The binder, a nanobody, covers a surface of a zinc-binding protein from Methanomassiliicoccales where a short helix and its flanking loops lie beside a β-strand and a second helix. The binding effects described here, like the structures, come from computation and have not been measured at the bench.

Target sequence: MSEEVDVVICSGYSPGARVLRAAVREASKKERIRMVTVAPALAEIPKAVEEMRALAGRCVVVVDGCEGFCGLQTLMRYGVNPVGKLMLNQYAMVSDKAVQLESEKIVKLVQEARSKCGKA

Starting nanobody: QVQLQESGGGLVQPGGSLRLSCAASGSTISNYVMGWYRQVPGKERELVATIFPSGPTYFADSARGRFTISRGNAKNTVYLQMNNLKPEDTAVYYCWSYPDSRISFGTWGQGTQVTVSS

Modelled complex:
């Protein structure tokens, strides 16, 4: 059973946010991942709020790009506790190297999260 | 590596109050996200309250308005004040934290029993 891990990310257009989105997409080539962004729920779009609340009970990790914890705070606002979190390195620019580095961390995060969630 | 120890649980009548404490050792928690879960046997753990280092707090709908969470950084401790307790608040309450490390799967305490019963 499984298997899919929801990766909740903080949104934005900074180099770190662009690295993050690319890294999640690279990790999804190796692991079953569903990427979930927080901005629509922060804007209180009803469908997005429903989707955020529906994460409760699923296997969820969060990846934040700054110590504002925007992804984690959004999850807490809607009653969702992720099983794990990753804080990205700071990046001044997007590069293939940064994307690859963070992708490897996301794969590790997802693998360990699946183990903790399923305990299966 | 932080260790968390809960205390303050017990038996209380409906409408009563309890204050749970979560004493941390091994690390300073002033920059940690801290919170409380509860678990009724046979059910999944339910998030109750969270406090962020910068101050924001969040509560489950079942706790909002009745519970408050606070941080005593000088004592390296987090508190859950539970007022107007109801039988459905009966559960084991766990303190939890996310350290400020880059990858974290959180740390849990041992739990403290809260029983609300006539």
């Amino acid at each position: 059973m499984s298997e899919e891990v929801d990766v909740v990310i903080c949104s934005g257009y900074s180099p770190g946010a662009r690295v993050l989105r690319a890294a999640v997409r690279e990790a999804s080539k190796k692991e079953r991942i569903r990427m979930v962004t927080v901005a629509p729920a922060l804007a209180e779009i009803p469908k997005a709020v429903e989707e955020m609340r529906a994460l409760a009970g699923r296997c969820v990790v969060v990846v934040d790009g700054c110590e504002g914890f925007c992804g984690l705070q959004t999850l807490m606002r809607y009653g969702v506790n992720p099983v794990g979190k990753l804080m990205l390195n700071q990046y001044a620019m997007v590069s293939d190297k940064a994307v690859q580095l963070e992708s490897e961390k996301i794969v590790k995060l997802v693998q360990e999260a699946r183990s903790k969630c399923g305990k299966a | 590596q932080v260790q968390l120890q809960e205390s303050g649980g017990g038996l209380v009548q409906p409408g009563g109050s309890l204050r749970l404490s979560c004493a941390a050792s091994g690390s300073t928690i002033s920059n940690y996200v801290m919170g409380w879960y509860r678990q009724v046997p046979g059910k999944e753990r339910e998030l109750v309250a969270t406090i962020f280092p910068s101050g924001p707090t969040y509560f489950a709908d079942s706790a909002r308005g009745r519970f408050t969470i606070s941080r005593g950084n000088a004592k390296n401790t987090v508190y859950l004040q539970m007022n107007n307790l109801k039988p459905e608040d009966t559960a084991v309450y766990y303190c939890w934290s996310y350290p400020d490390s880059r990858i974290s799967f959180g740390t849990w305490g041992q739990g403290t029993q809260v029983t609300v019963s006539s």

Residues are numbered sequentially along each chain, without an antibody numbering scheme. Each design is compared with the parent, the best design up to that point.

## Position 52 in CDR2

F52Y is predicted to bind far worse. The binder's Phe52 rests against the target's Phe69, Leu72, Gln73 and Met76, whereas the tyrosine design cannot be placed reliably. The added hydroxyl may lack room or a hydrogen-bonding partner on this largely nonpolar patch. Phe52 stays.

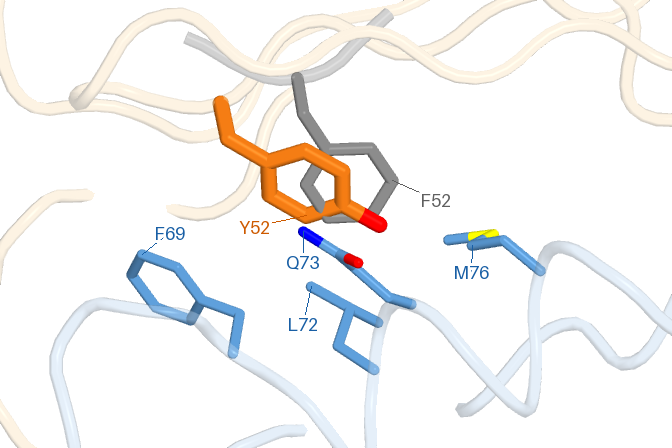
F52Y beside the target's Phe69, Leu72, Gln73 and Met76, with the old side chain gray, the new one orange and target residues blue. The close-ups each come from a single predicted structure, whose polar contacts are dashed; the discussion ignores those that don't recur across predictions.

## Position 98 in CDR3

With Y98G, predicted affinity falls steeply. The binder's Tyr98 contacts the target's Leu72, Pro82 and Lys85 and hydrogen-bonds to the Pro82 backbone. Glycine, for which no dependable pose emerges, probably leaves a cavity and loosens the loop. The parent stands.

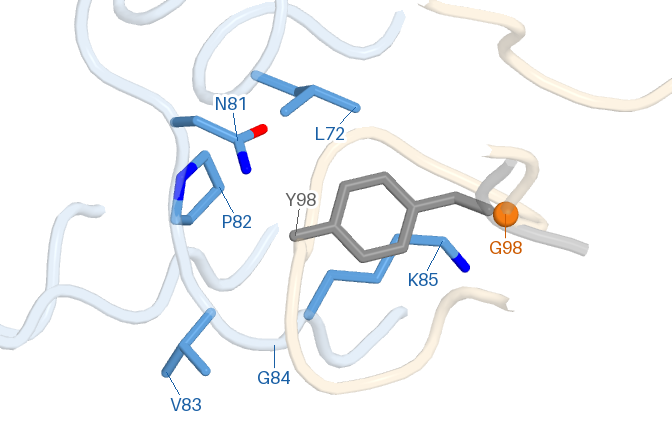
Y98G laid onto the parent's pose, near the target's Leu72 and Asn81 through Lys85.

## Position 105 in CDR3

F105L comes out behind in the prediction and is dropped. The binder's Phe105 lies between the target's strand (Val83, Gly84) and second helix (Leu109, Glu112, Ala113, Lys116). Leucine may fit that groove less well than a flat ring, though its placement is uncertain.

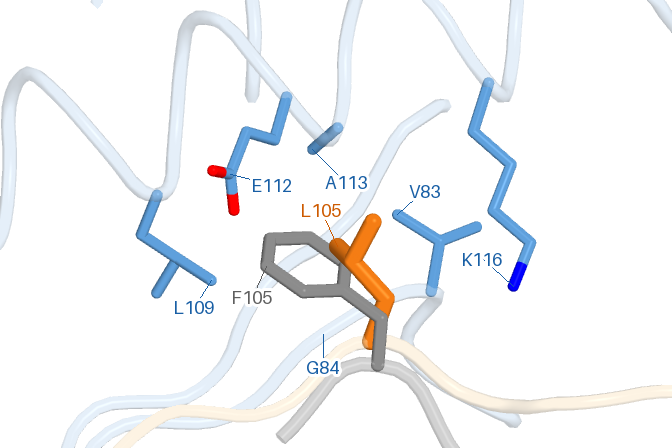
F105L with the target's Val83, Gly84, Leu109, Glu112, Ala113 and Lys116.

## Positions 33 and 98

Together, V33L and Y98S reduce predicted binding. The binder's Val33, in CDR1, meets the target's Phe69 and Leu72, the latter shared with binder Tyr98. Leucine could crowd this spot and serine could leave a gap, but the model is unreliable and the effects cannot be separated. Neither is kept.

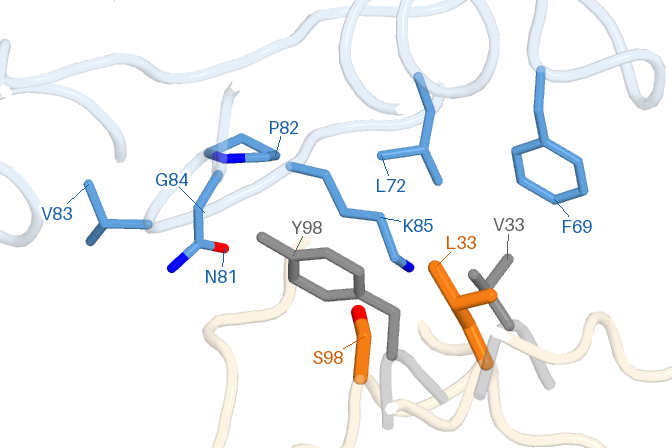
V33L and Y98S near the target's Phe69, Leu72 and Asn81 through Lys85.

## Positions 56 and 96

The pair P56H and W96S is predicted to destabilize the complex and is discarded. In the parent, Pro56 touches the target's Gln73 and Trp96 lies against its Met76. No clear binding geometry results. Losing the large indole is a plausible cause, although the histidine may contribute.

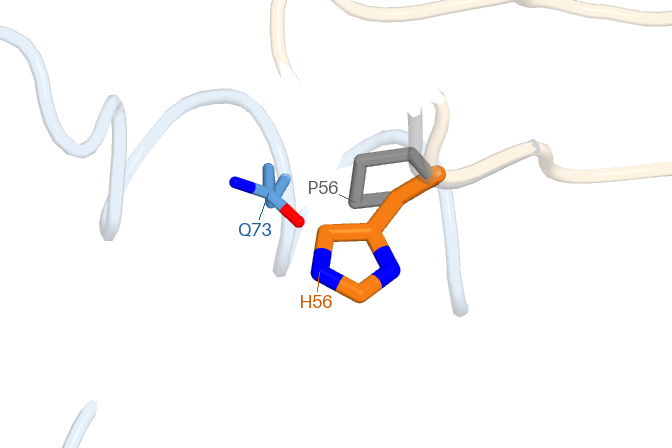
P56H laid onto the parent's pose, beside the target's Gln73.

## Position 53 in CDR2

Predicted affinity falls with P53I. The binder's Pro53 contacts the target's Phe69, while the isoleucine design has no settled pose. Since both residues are nonpolar, the cost may lie in extra bulk or in losing proline's restraint on the backbone. Proline remains.

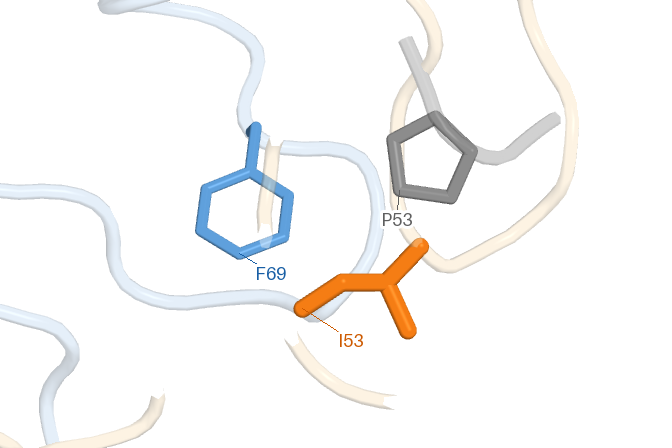
P53I next to the target's Phe69.

## Position 50 in CDR2

T50L is predicted to bind worse and is not retained. The binder's Thr50 shares the target's Met76 with binder Leu47, Phe52, Tyr58 and Trp96. Leucine suits methionine chemically but may be too large for this crowded site, an inference that the uncertain model cannot confirm.

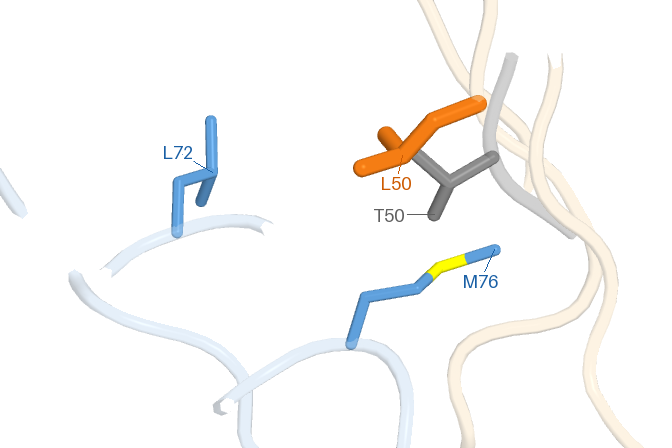
T50L near the target's Leu72 and Met76.

## Glycine at position 52

F52G brings a large drop in predicted affinity. It deletes the binder ring that covers the target's Phe69, Leu72, Gln73 and Met76, and no trustworthy pose is found. Lost nonpolar burial and a more flexible CDR2 are likely reasons. The parent is unchanged.

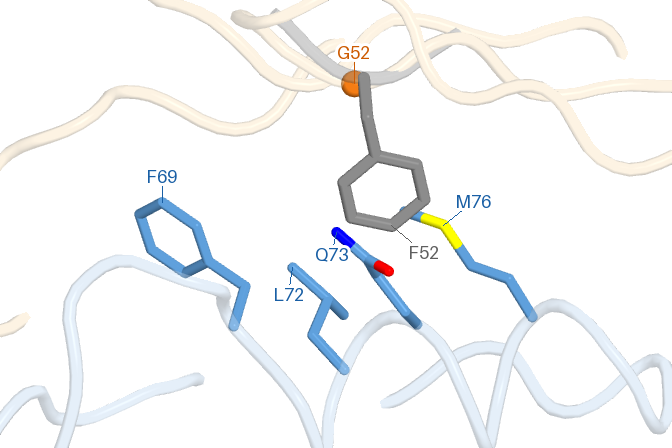
F52G facing the target's Phe69, Leu72, Gln73 and Met76.

## Positions 52 and 98

With F52L and Y98F together, predicted binding is essentially unchanged. The binder's Leu52 retains only the target's Gln73. Binder Phe98 gives up the hydrogen bond and the Leu72 contact, lying instead along the target's Pro82 through Lys85.

Elsewhere, binder Trp96 reaches the target's Asn81 and binder Gly106 pairs with the Val83 backbone, while binder Pro56 and Ser104 lose some packing. Gains may offset losses, so neither replacement is shown to be neutral alone. The parent is kept.

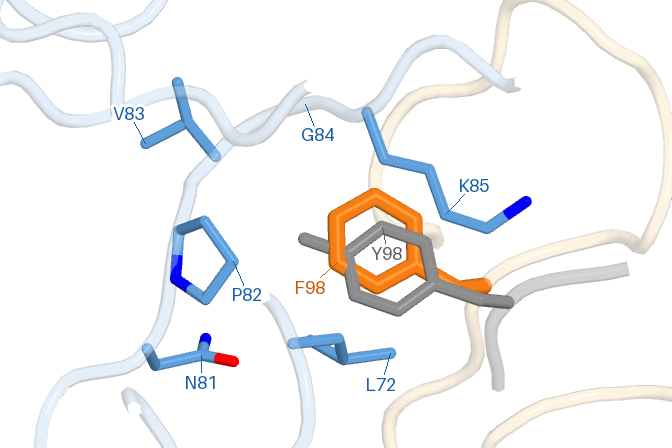
Y98F near the target's Leu72 and Asn81 through Lys85.

## Position 104 in CDR3

S104L falls far behind in the prediction and is set aside. The binder's Ser104 sits against the target's Lys85, and their backbones hydrogen-bond as neighboring β-strands do. The leucine design cannot be positioned with confidence; its bulk may hold the backbones apart.

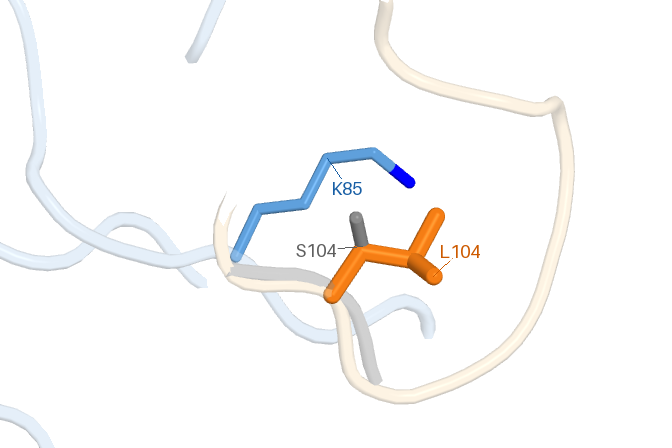
S104L beside the target's Lys85.

## Positions 56 and 104

Predicted affinity rises when P56I is combined with S104A, and this design becomes the parent. The binder's Ile56 only grazes the target's Gln73, where proline made fuller contact. Binder Ala104 preserves both the backbone bond and the packing with the target's Lys85. Alanine may spare the cost of burying a hydroxyl, but the contacts do not explain the gain or assign it to either replacement.

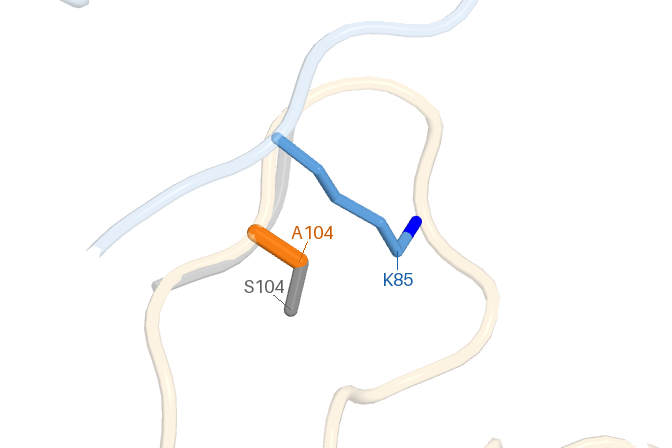
S104A beside the target's Lys85.

## Positions 58 and 102

Y58I with R102L is predicted to bind worse. Replacing the binder's Tyr58 preserves contact with the target's Gln73 and Met76 but loses Arg77. Binder Leu102 still packs and pairs with the target's Met87, but lacks the hydrogen bond that arginine makes to the Leu88 backbone in this parent. Either loss could matter, and both replacements are dropped.

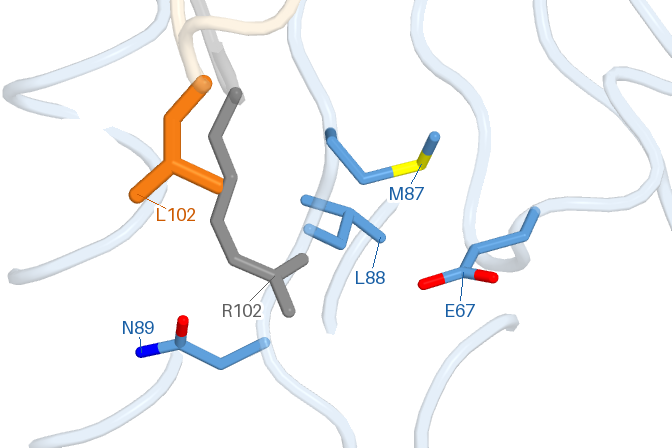
R102L among the target's Glu67, Met87, Leu88 and Asn89.

## Positions 102 and 105

Predicted binding is greatly reduced by R102H with F105L, and the parent stands. The binder's Arg102 and Phe105 engage the target's Met87 and its strand-helix groove, respectively; the new design yields no credible pose. F105L was unfavorable alone in the earlier parent, and histidine's shorter reach may add to the cost.

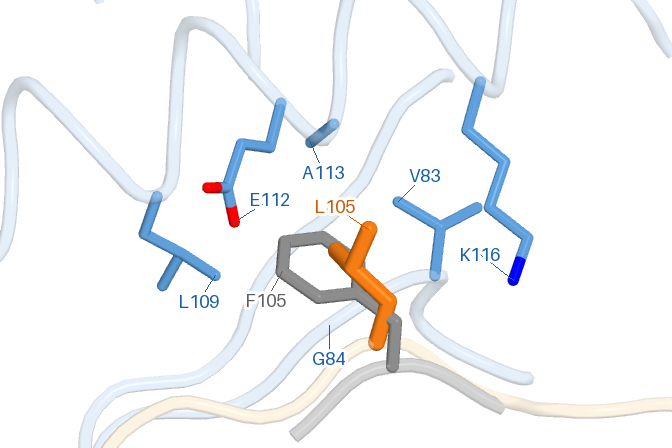
F105L with the target's Val83, Gly84, Leu109, Glu112, Ala113 and Lys116.

## Position 106 in CDR3

G106L is predicted to stabilize the complex substantially, making it the new parent. The binder's Gly106 offers only a backbone hydrogen bond to the target's Val83. Leucine keeps that bond and adds packing against the target's Asn81 and Val83, and binder Leu47 now reaches Asn81 too.

Some contacts lapse: binder Pro53, Tyr98 and Phe105 leave the target's Phe69, Leu72 and Val83, respectively. Covering unused surface while stiffening a paired strand apparently outweighs these losses.

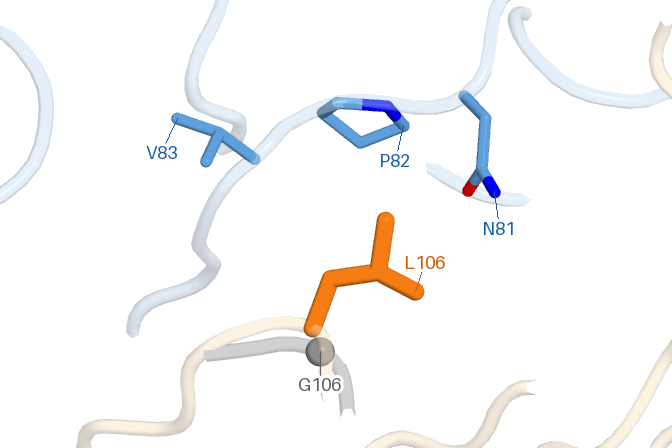
G106L against the target's Asn81, Pro82 and Val83.

## Valine at position 105

F105V lowers predicted affinity and is not carried forward. The binder's valine still touches the target's Glu112 and Lys116 but loses Gly84, Leu109 and Ala113. New hydrogen bonds link binder Arg45, Pro99 and Leu106 to the target's Asn81, Lys85 and Lys116, respectively, yet seem not to compensate for the emptier groove.

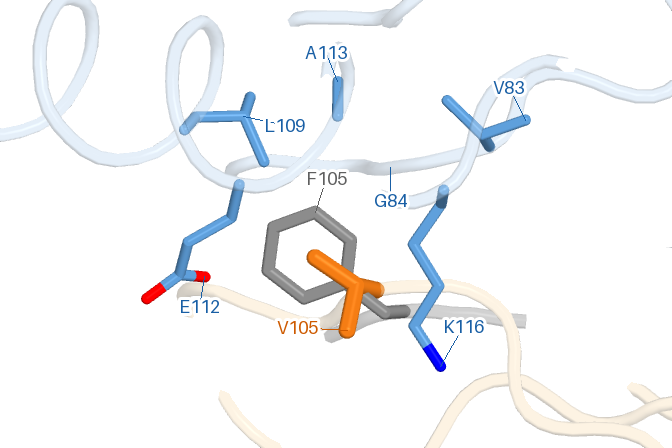
F105V with the target's Val83, Gly84, Leu109, Glu112, Ala113 and Lys116.

## Position 56 in CDR2

I56E leaves predicted binding about level. The binder's glutamate hydrogen-bonds to the target's Gln73, which isoleucine merely brushes. At the edge of an interface, such a bond may simply replace one to water. Ile56 stays.

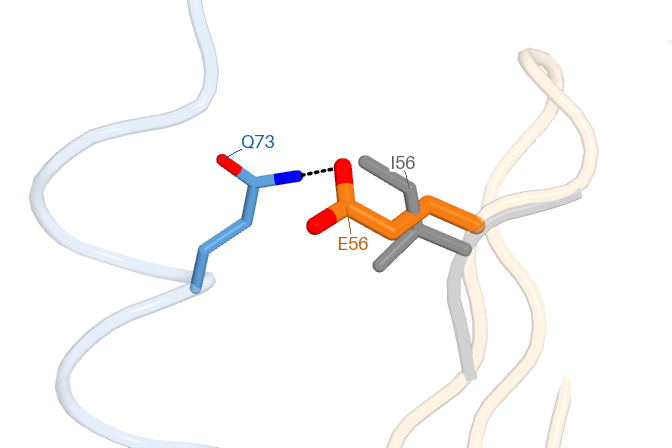
I56E beside the target's Gln73.

## Isoleucine at position 52

F52I is predicted to bind much worse, so phenylalanine is retained. The binder's isoleucine loses the target's Phe69, Leu72 and Met76 and scarcely reaches Gln73. Binder Tyr98 picks up the target's Met76, but binder Tyr58 and Trp96 lose its Arg77 and Asn81. Leucine shed similar contacts without a net penalty, so isoleucine's β-branching, or the absence of the accompanying Y98F, may matter.

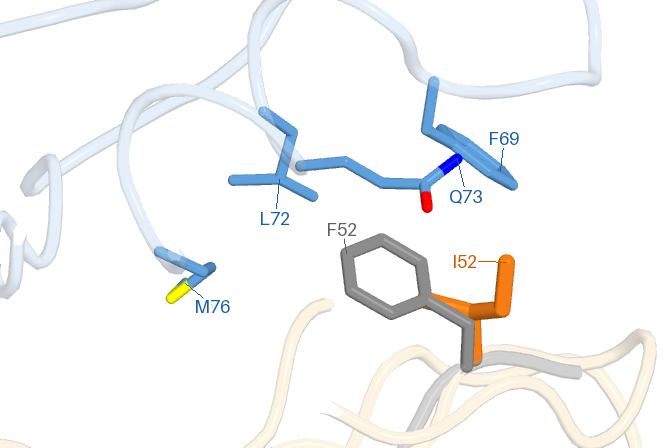
F52I facing the target's Phe69, Leu72, Gln73 and Met76.

## Isoleucine at position 105

F105I comes out roughly even in the prediction, and the parent is kept. Like valine, the binder's isoleucine touches only the target's Glu112 and Lys116. That lysine also gains a hydrogen bond to the backbone of binder Leu106 and contact with binder Trp108, which may compensate. The contacts do not fully explain why isoleucine is tolerated when valine and leucine are not.

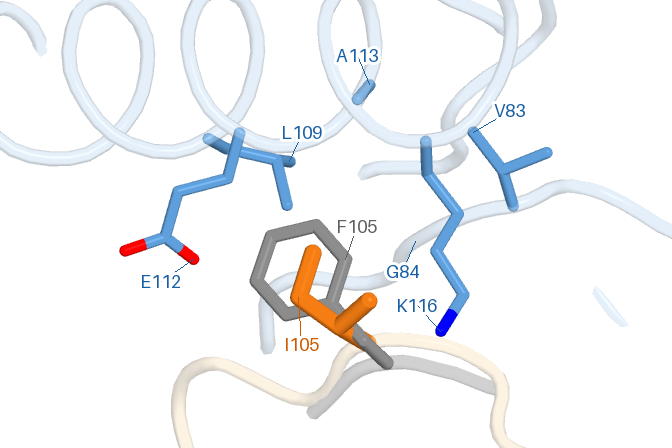
F105I with the target's Val83, Gly84, Leu109, Glu112, Ala113 and Lys116.

## Leucine at position 98

With Y98L, predicted binding is improved, and the replacement is kept. In the parent, the binder's Tyr98 hydrogen-bonds to the target's Asn81 and Pro82 backbone and lies against Pro82, Gly84 and Lys85. Leucine exchanges all of this for contact with the target's Leu72.

Meanwhile, the backbone of binder Pro99 bonds to the target's Lys85, and binder Arg102 gains a bond to the Met87 backbone. A compact nonpolar side chain may let CDR3 settle more closely, while supplying bulk that glycine and serine lack.

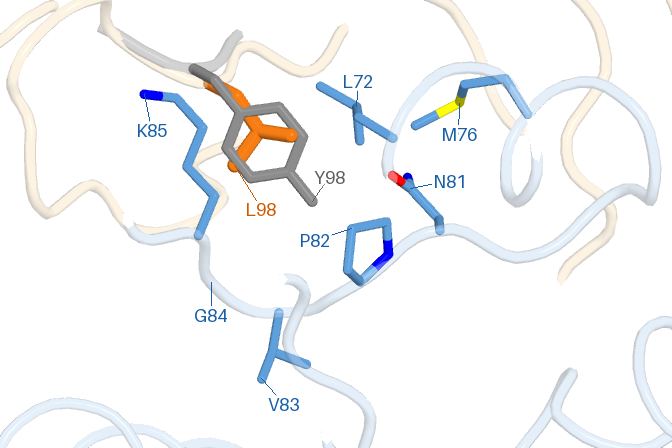
Y98L near the target's Leu72, Met76 and Asn81 through Lys85.

## What the target favors

The best design overall carries P56I, Y98L, S104A and G106L. It has a confidently modelled interface and is predicted to bind far better than the starting nanobody.

Final nanobody: QVQLQESGGGLVQPGGSLRLSCAASGSTISNYVMGWYRQVPGKERELVATIFPSGITYFADSARGRFTISRGNAKNTVYLQMNNLKPEDTAVYYCWSLPDSRIAFLTWGQGTQVTVSS

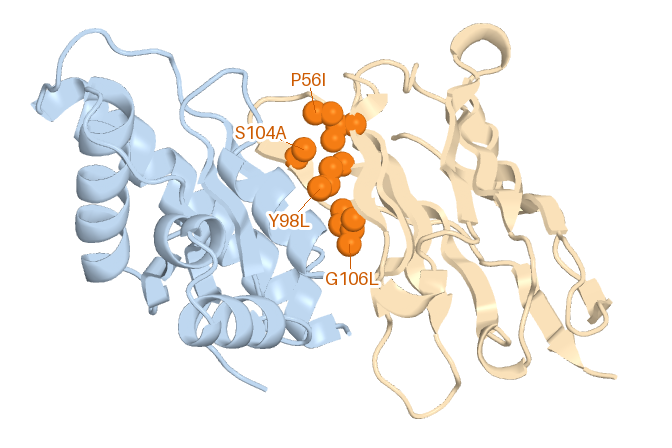
The final complex, with the target pale blue, the binder pale orange and side chains that differ from the start as orange spheres.

On the target's patch of Phe69, Leu72, Gln73 and Met76, the predictions favor phenylalanine at binder position 52 and a medium-sized nonpolar residue, best leucine, at 98. The binder's Thr50 and Pro53 are preferred to larger aliphatic residues. Its Val33, Tyr58, Trp96 and Arg102 were replaced only in unfavorable pairs, so the case for keeping each is weaker. Binder position 56 accepts isoleucine or glutamate about equally.

Along the target's Val83 through Met87, the predictions favor backbone pairing with binder positions 102, 104 and 106, with a small side chain at 104 and leucine at 106. At binder position 105, phenylalanine fills the groove beside the target's Leu109 and Ala113, and of the alternatives tried only isoleucine matches it in predicted binding. The replacements that the predictions advise avoiding are glycine at 52 or 98, tyrosine or isoleucine at 52, bulk at 104, and leucine or valine at 105.